The target is a HicB family protein from Thermodesulfobacteriota, possibly a single domain of it. The binding site spans several strands, the neighbouring helices and adjoining loops, and the binder is a nanobody (VHH).

Target sequence: METYYAGFIPCEGSVSVIFPDVPGCATWGETMEHAFAMAVDALAGHLEVLADDNDPIPQPSTYEVAWEKLRAESAALDFGPLPEGTVVHPVPAPDLDMRTKQVSVSFSKYKLDMIDRKAKAAGMTRSGFLAAAASVYEGQV

Starting nanobody: QVQLVESGGGLVQVGGSLRLSCVVSGSISVFAGMGWYRQAPGKRREMVADIQGNGRKNYAGSVKGRFTISRDNAKKTSYLQMNNVKPEDTGVYYCRLQEFRVYWGQGTQVTVSS

Computed backbone of the complex, before any changes:
Amino acid sequence: METYYAGFIPCEGSVSVIFPDVPGCATWGETMEHAFAMAVDALAGHLEVLADDNDPIPQPSTYEVAWEKLRAESAALDFGPLPEGTVVHPVPAPDLDMRTKQVSVSFSKYKLDMIDRKAKAAGMTRSGFLAAAASVYEGQV
Amino acid sequence: QVQLVESGGGLVQVGGSLRLSCVVSGSISVFAGMGWYRQAPGKRREMVADIQGNGRKNYAGSVKGRFTISRDNAKKTSYLQMNNVKPEDTGVYYCRLQEFRVYWGQGTQVTVSS
């Protein structure tokens, strides 16, 4: 499992998350705990898109290099010194092994019929539809 | 350096629709998120909607299903589409940008009339 250091930057009752080693990968949360969860999700999504597009996966750097990059980026944008309480912390990256794995799940007949109807309407397999739906799920019922 | 300018506010009838825009000017390197907040008279500023750097969207429960947030990265613009508006949607709507710092626009007034 690879890890990437991210900067967690306190901002007006929120925490910005910036990945010095993964250009364009950023998110935020309302608390440090929420920001870390958002960081895991944002990194996973970003790296998966890169892998799917056969784009190069950026290499993670060391803690010290990640700090240097974060400070340099802030300075280059003339944001001033990073706020007190800024930390650099490792964030786990997903296993990017895209090989298919067989799994077993159980559904009620009603739910399974609904899933299969939607998959067919979308021109997808059951597995493809479930994966696509999970990718866009926002925690709503 | 970084400035946010809201537009599209105004008077709208109950059940009507309105689209707010927020244009970011200045240099930005990292785009952690954009959001819309509102403040009614005598109340604290509250989150209405936000869109994360990865495109993930969040909505306040009171606007879910009626409002839609989106953004156009090429134009550095965020949009808030307000449908089926209610009197409680009245207030000053502020754009928020999350980066190395938090930036706020000056606000645009939305008034819902019967």

All structures and outcomes here are computational predictions, untested by experiment. Numbering is sequential along each chain rather than by an antibody scheme. Each candidate is made from the current lead, initially the starting nanobody, and compared with it.

## Candidate 1: Q52R and Y103M

Q52 in CDR2 hydrogen-bonds to target T27 and W28 and packs against W28 and M38, while Y103 in CDR3 grazes target F79. Predicted affinity is higher, and this becomes the current lead. R52 keeps the packing and backbone hydrogen bond with W28, M103 settles against F79, and binder N54 gains a hydrogen bond to target D41. Flexible methionine may fit F79 better, but either substitution could be responsible.

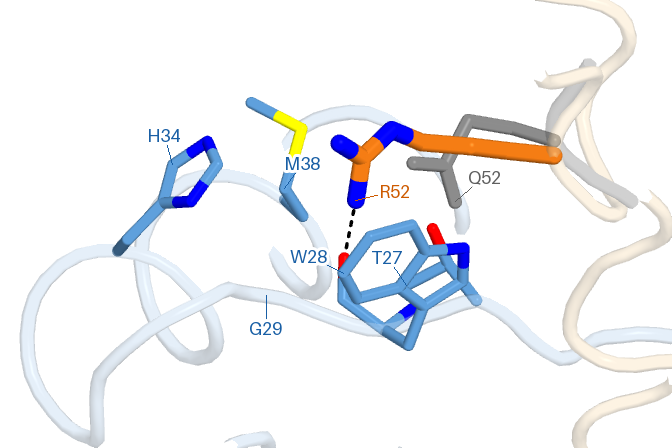
Q52R near target T27, W28 and M38, with the old side chain gray, the new one orange and target residues blue. In every panel, a dashed line is a polar contact in that particular model; the text follows the consensus of the predictions, so the two can differ.

## Candidate 2: A32Q

A32 in CDR1 rests against target T27. The substitution is predicted to weaken binding greatly and is dropped. No reliable pose emerges, possibly because glutamine is too large for this spot against the strand.

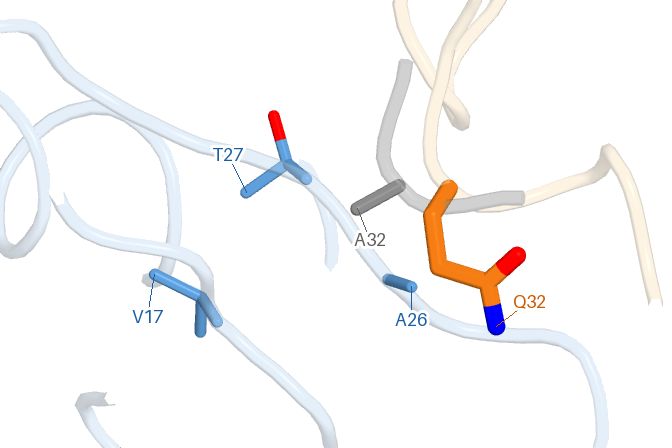
A32Q, overlaid on the lead's pose, near target A26 and T27.

## Candidate 3: G53H and Q98L

G53 in CDR2 lies at the edge of target A26 and T27. Q98 in CDR3 hydrogen-bonds to target S14 and S16 and packs against W28. The pair is predicted to be severely damaging, so the lead stands. The complex cannot be modelled confidently. Leucine cannot hydrogen-bond to the serines, though histidine might also crowd CDR2.

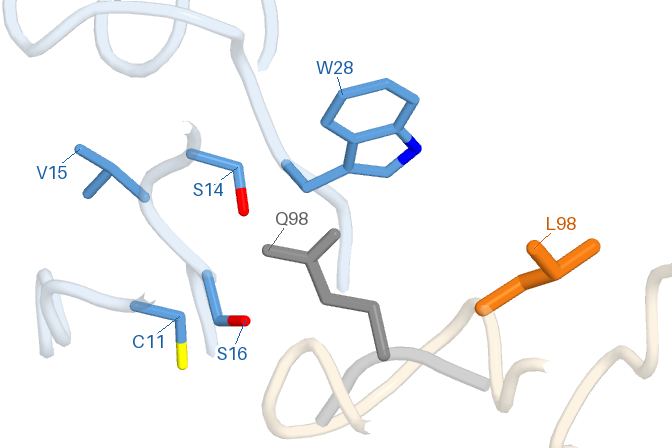
Q98L near target S14, S16 and W28.

## Candidate 4: F31Y and R52E

F31 in CDR1 brushes target A26, and R52 holds target W28 through packing and a backbone hydrogen bond. Predicted affinity is far lower, and neither substitution is kept. Y31 reaches target G24, but E52 loses W28, and the binder's N54 and Q98 lose hydrogen bonds to D41 and S14. Glutamate cannot donate to a backbone carbonyl and may be repelled by target D41, although its effect is not isolated.

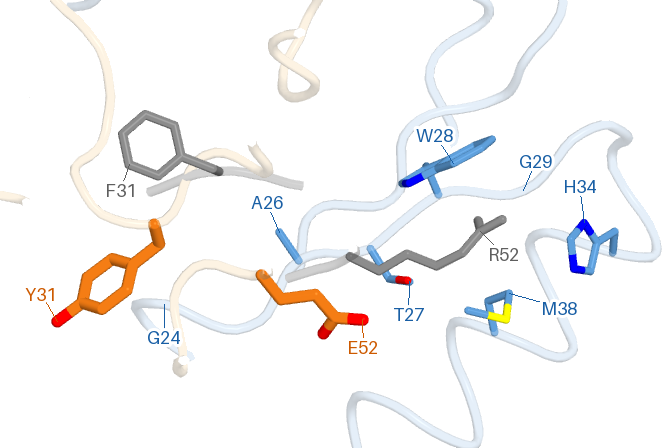
R52E and F31Y near target G24, A26, T27 and W28.

## Candidate 5: Q98R and R101L

Q98 bonds to target S14 and S16. R101 in CDR3 hydrogen-bonds to the backbone of target F79 and P81 and lies against F79 and P83. Binding is predicted to weaken sharply, leaving the lead unchanged. There is no dependable pose to inspect. Arginine may be too long at 98, and leucine cannot reproduce the side-chain hydrogen bonds at 101.

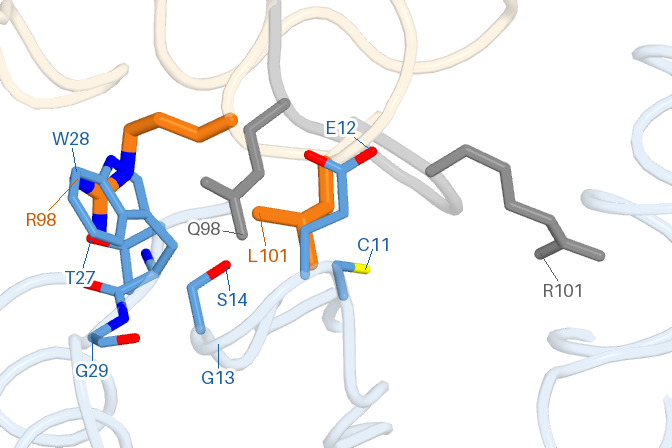
R101L and Q98R, overlaid on the lead's pose, near target C11, E12, S14 and W28.

## Candidate 6: V30W and R101G

V30 in CDR1 contacts target G24, while R101 grips the target loop around F79. This candidate has lower predicted affinity and is set aside. W30 packs against and hydrogen-bonds to target E73, but G101 makes little contact. Losing the loop probably outweighs anything tryptophan adds.

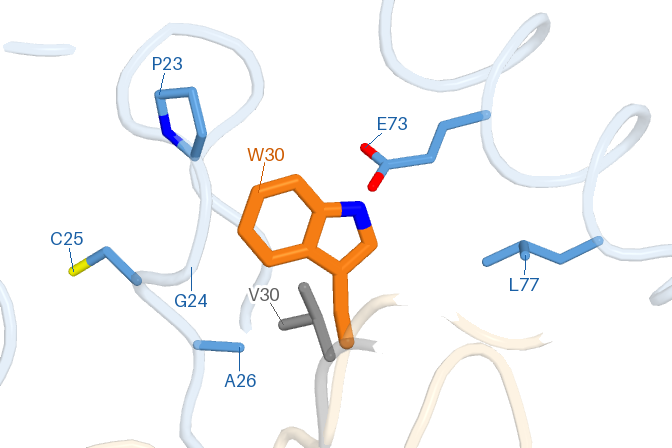
V30W near target G24, A26, E73 and L77.

## Candidate 7: A32L and Q98S

A32 touches target T27, and Q98 spans target S14, S16 and W28. Together the substitutions are predicted to be highly damaging and are discarded. The binder's placement becomes uncertain. Leucine may be too bulky at 32, serine too short at 98, or both.

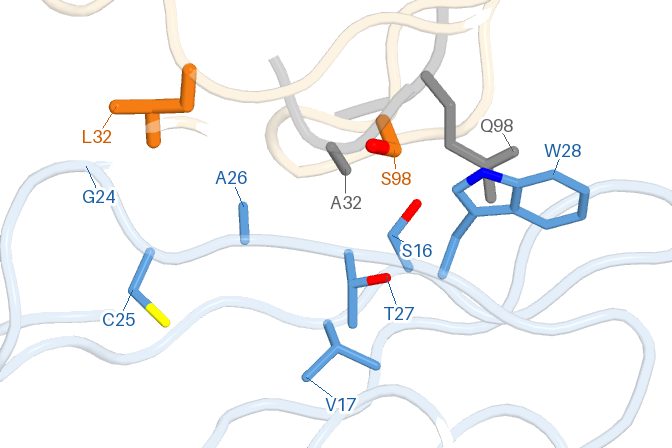
Q98S and A32L near target S16, A26, T27 and W28.

## Candidate 8: R52L and N54Q

R52 engages target W28, while N54 in CDR2 hydrogen-bonds to target D41 and touches A42. Predicted affinity is lower, so the current lead is retained. L52 still packs against W28 but cannot bond to its backbone, and Q54 exchanges D41 for target T27 as its partner. Either lost hydrogen bond could contribute.

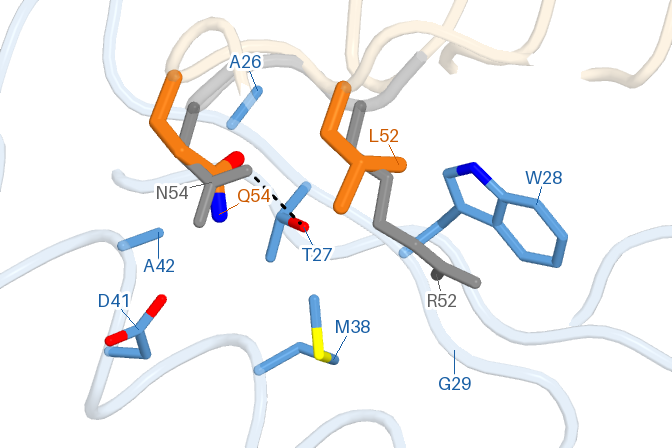
N54Q and R52L near target T27, W28, D41 and A42.

## Candidate 9: G33S

G33 in CDR1 makes only marginal contact with target W28. Serine is predicted to weaken binding substantially and is not adopted. It engages W28 no more closely, while binder R52 gains a hydrogen bond to target T27 and N54 loses its bond to D41. These shifts do not explain so large an effect.

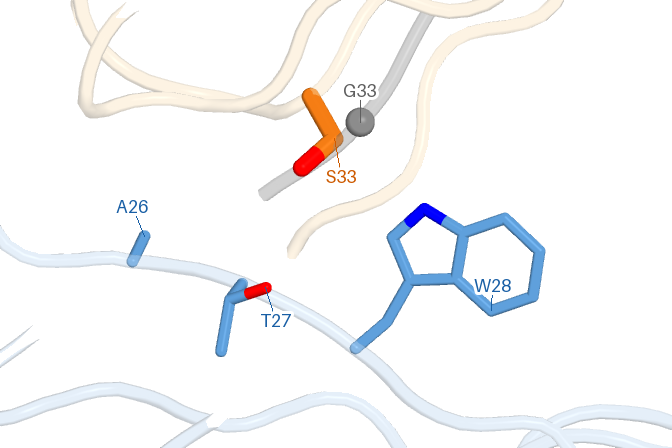
G33S near target A26, T27 and W28.

## Candidate 10: Q98E and F100Q

Q98 bonds to target S14 and S16. F100 in CDR3 fills a largely hydrophobic pocket formed by target I9, I18, L70, E73, S74, L77, F79 and L82. Predicted affinity falls steeply, and the lead stays. No credible pose is found. Polar glutamine probably suits the pocket poorly, and the added charge at 98 may compound this.

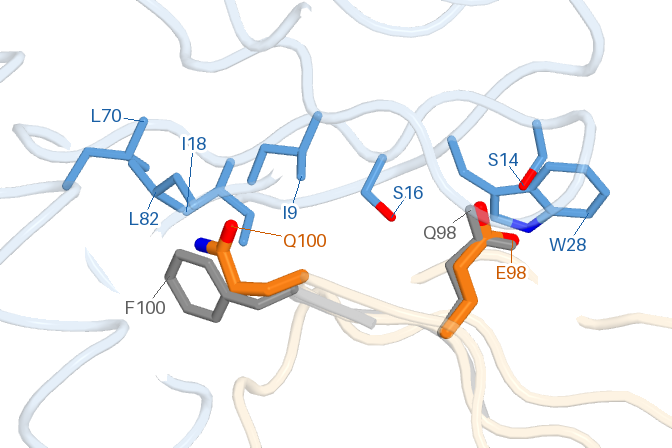
F100Q and Q98E, overlaid on the lead's pose, near target I9, S16, I18, L70 and L82.

## Candidate 11: R101D

R101 lies along target F79 and P83, bonding to the backbone of F79 and P81. Aspartate is predicted to be damaging and is not carried forward. Like glycine, it only skims target C11 and F79. This single substitution suggests that the loop calls for arginine's reach and hydrogen-bond donors.

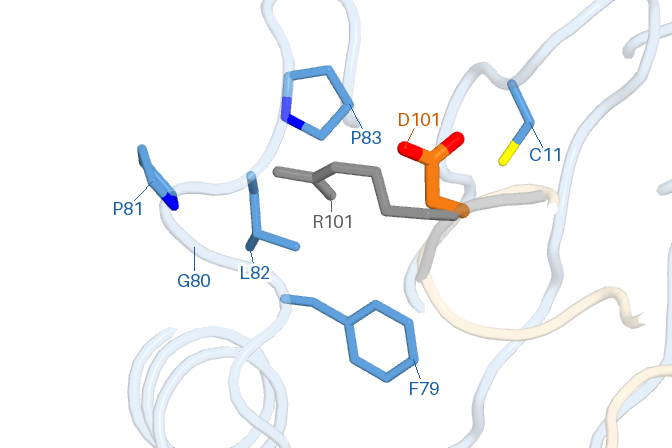
R101D near target C11, F79, P81 and P83.

## Candidate 12: E99F

E99 in CDR3 hydrogen-bonds through its backbone to target S16, with its carboxylate near the like-charged target E73. The substitution is predicted to strengthen binding, giving a new lead. F99 keeps the backbone bond and packs against target I18, L77 and F79, while binder F100 gives up L77. Relief of charge repulsion and added hydrophobic burial probably both help.

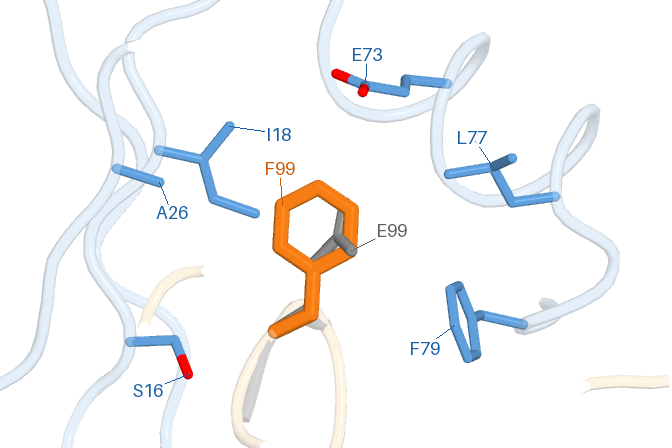
E99F near target S16, I18, E73, L77 and F79.

## Candidate 13: A32P and N54Y

In the current lead, A32 rests on target A26 and T27, and N54 bonds to target D41. The candidate's predicted affinity is lower, and it goes no further. P32 retains only A26, Y54 trades D41 for packing against target A42, G45 and H46, and binder R52 loses its bond to the W28 backbone. Either substitution may displace the binder from this strand.

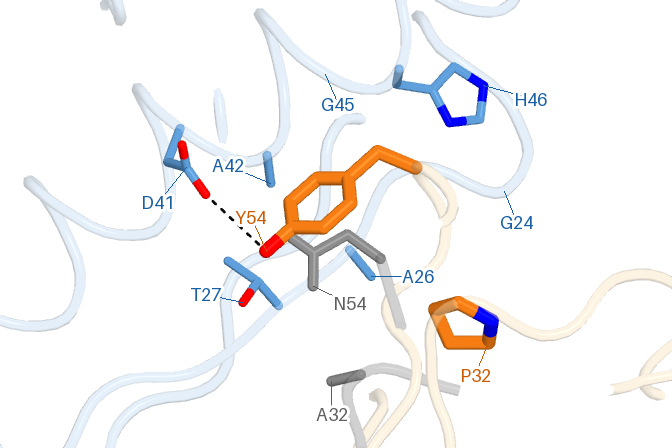
N54Y and A32P near target A26, T27, D41, A42 and H46.

## Candidate 14: V30Y and G33S

V30 contacts target G24, and G33 sits just off target W28. The combination is predicted to be advantageous and becomes the current lead. Y30 packs against target G24, A26 and E73 and hydrogen-bonds to E73, while S33 bonds to W28. Binder N54 and R96 lose their bonds to D41 and S14. Because G33S alone was strongly unfavorable in an earlier lead, Y30 may drive the gain, or serine may fit only alongside Y30 or F99.

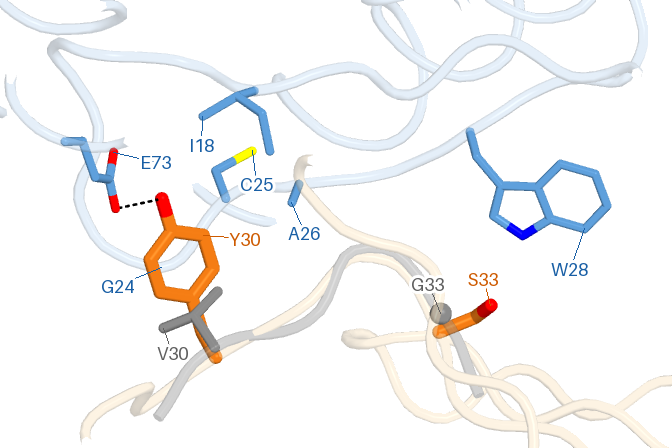
V30Y and G33S near target G24, A26, W28 and E73.

## Candidate 15: S27Y and F100T

S27 in CDR1 grazes target L77, and F100 occupies the hydrophobic pocket. Predicted affinity is much lower, so the lead is unchanged. Y27 adds little. T100 hydrogen-bonds to target S74 and still touches I9 and L82, but loses I18, L70, E73 and F79. An underfilled pocket is the likeliest cause.

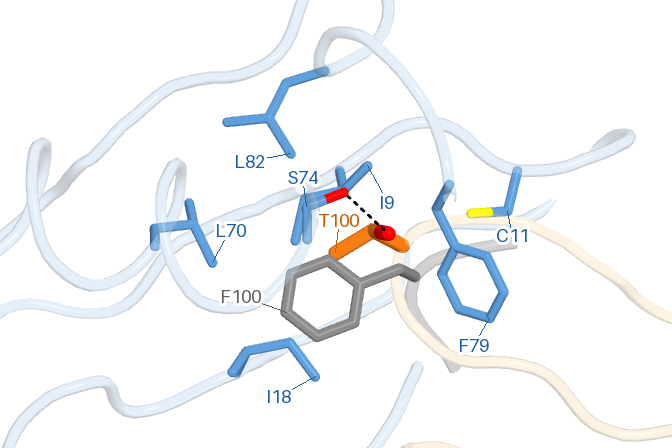
F100T near target I9, I18, L70, S74 and F79.

## Candidate 16: R96S

R96 in CDR3 now contacts target S14 and W28 only lightly. Serine is predicted to weaken binding markedly and is rejected. It makes no stable target contact, binder Y30 loses G24 and A26, and binder V2 loses F79. Direct contacts hardly explain the loss, so R96 may support the shape of the binding loops.

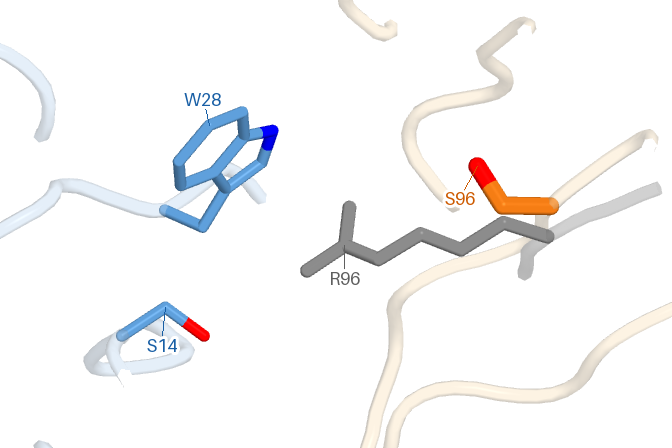
R96S near target S14 and W28.

## What the predictions favor

The best design overall is candidate 14, which carries V30Y, G33S, Q52R, E99F and Y103M. Its interface is modelled confidently, and its predicted affinity is far higher than that of the starting nanobody.

Final nanobody: QVQLVESGGGLVQVGGSLRLSCVVSGSISYFASMGWYRQAPGKRREMVADIRGNGRKNYAGSVKGRFTISRDNAKKTSYLQMNNVKPEDTGVYYCRLQFFRVMWGQGTQVTVSS

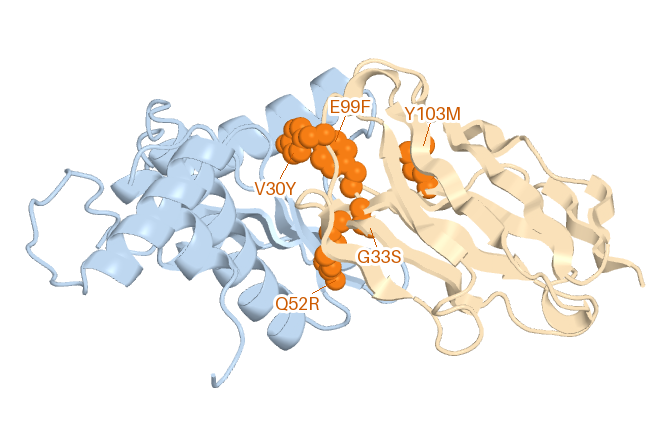
The final complex, with the target pale blue, the binder pale orange and side chains that differ from the start as orange spheres.

The predictions favor aromatic side chains at binder positions 99 and 100, covering the hydrophobic region around target I18, L77 and F79, with M103 alongside. Hydrogen-bonding residues surround this core: R101 on the F79 loop, Q98 at target S14 and S16, R52 at the T27–W28 strand and Y30 at target E73. The binder's R56 salt bridge to D41 and W104 hydrogen bond to E12 persist but were never varied.

The predictions also favor keeping alanine at 32 and arginine at 96, and support S33 only in the company of Y30 and F99. They disfavor acidic residues at 99 and 101 and, on evidence from paired substitutions, acidic or purely hydrophobic residues at 52, replacement of Q98, and small or polar side chains at 100.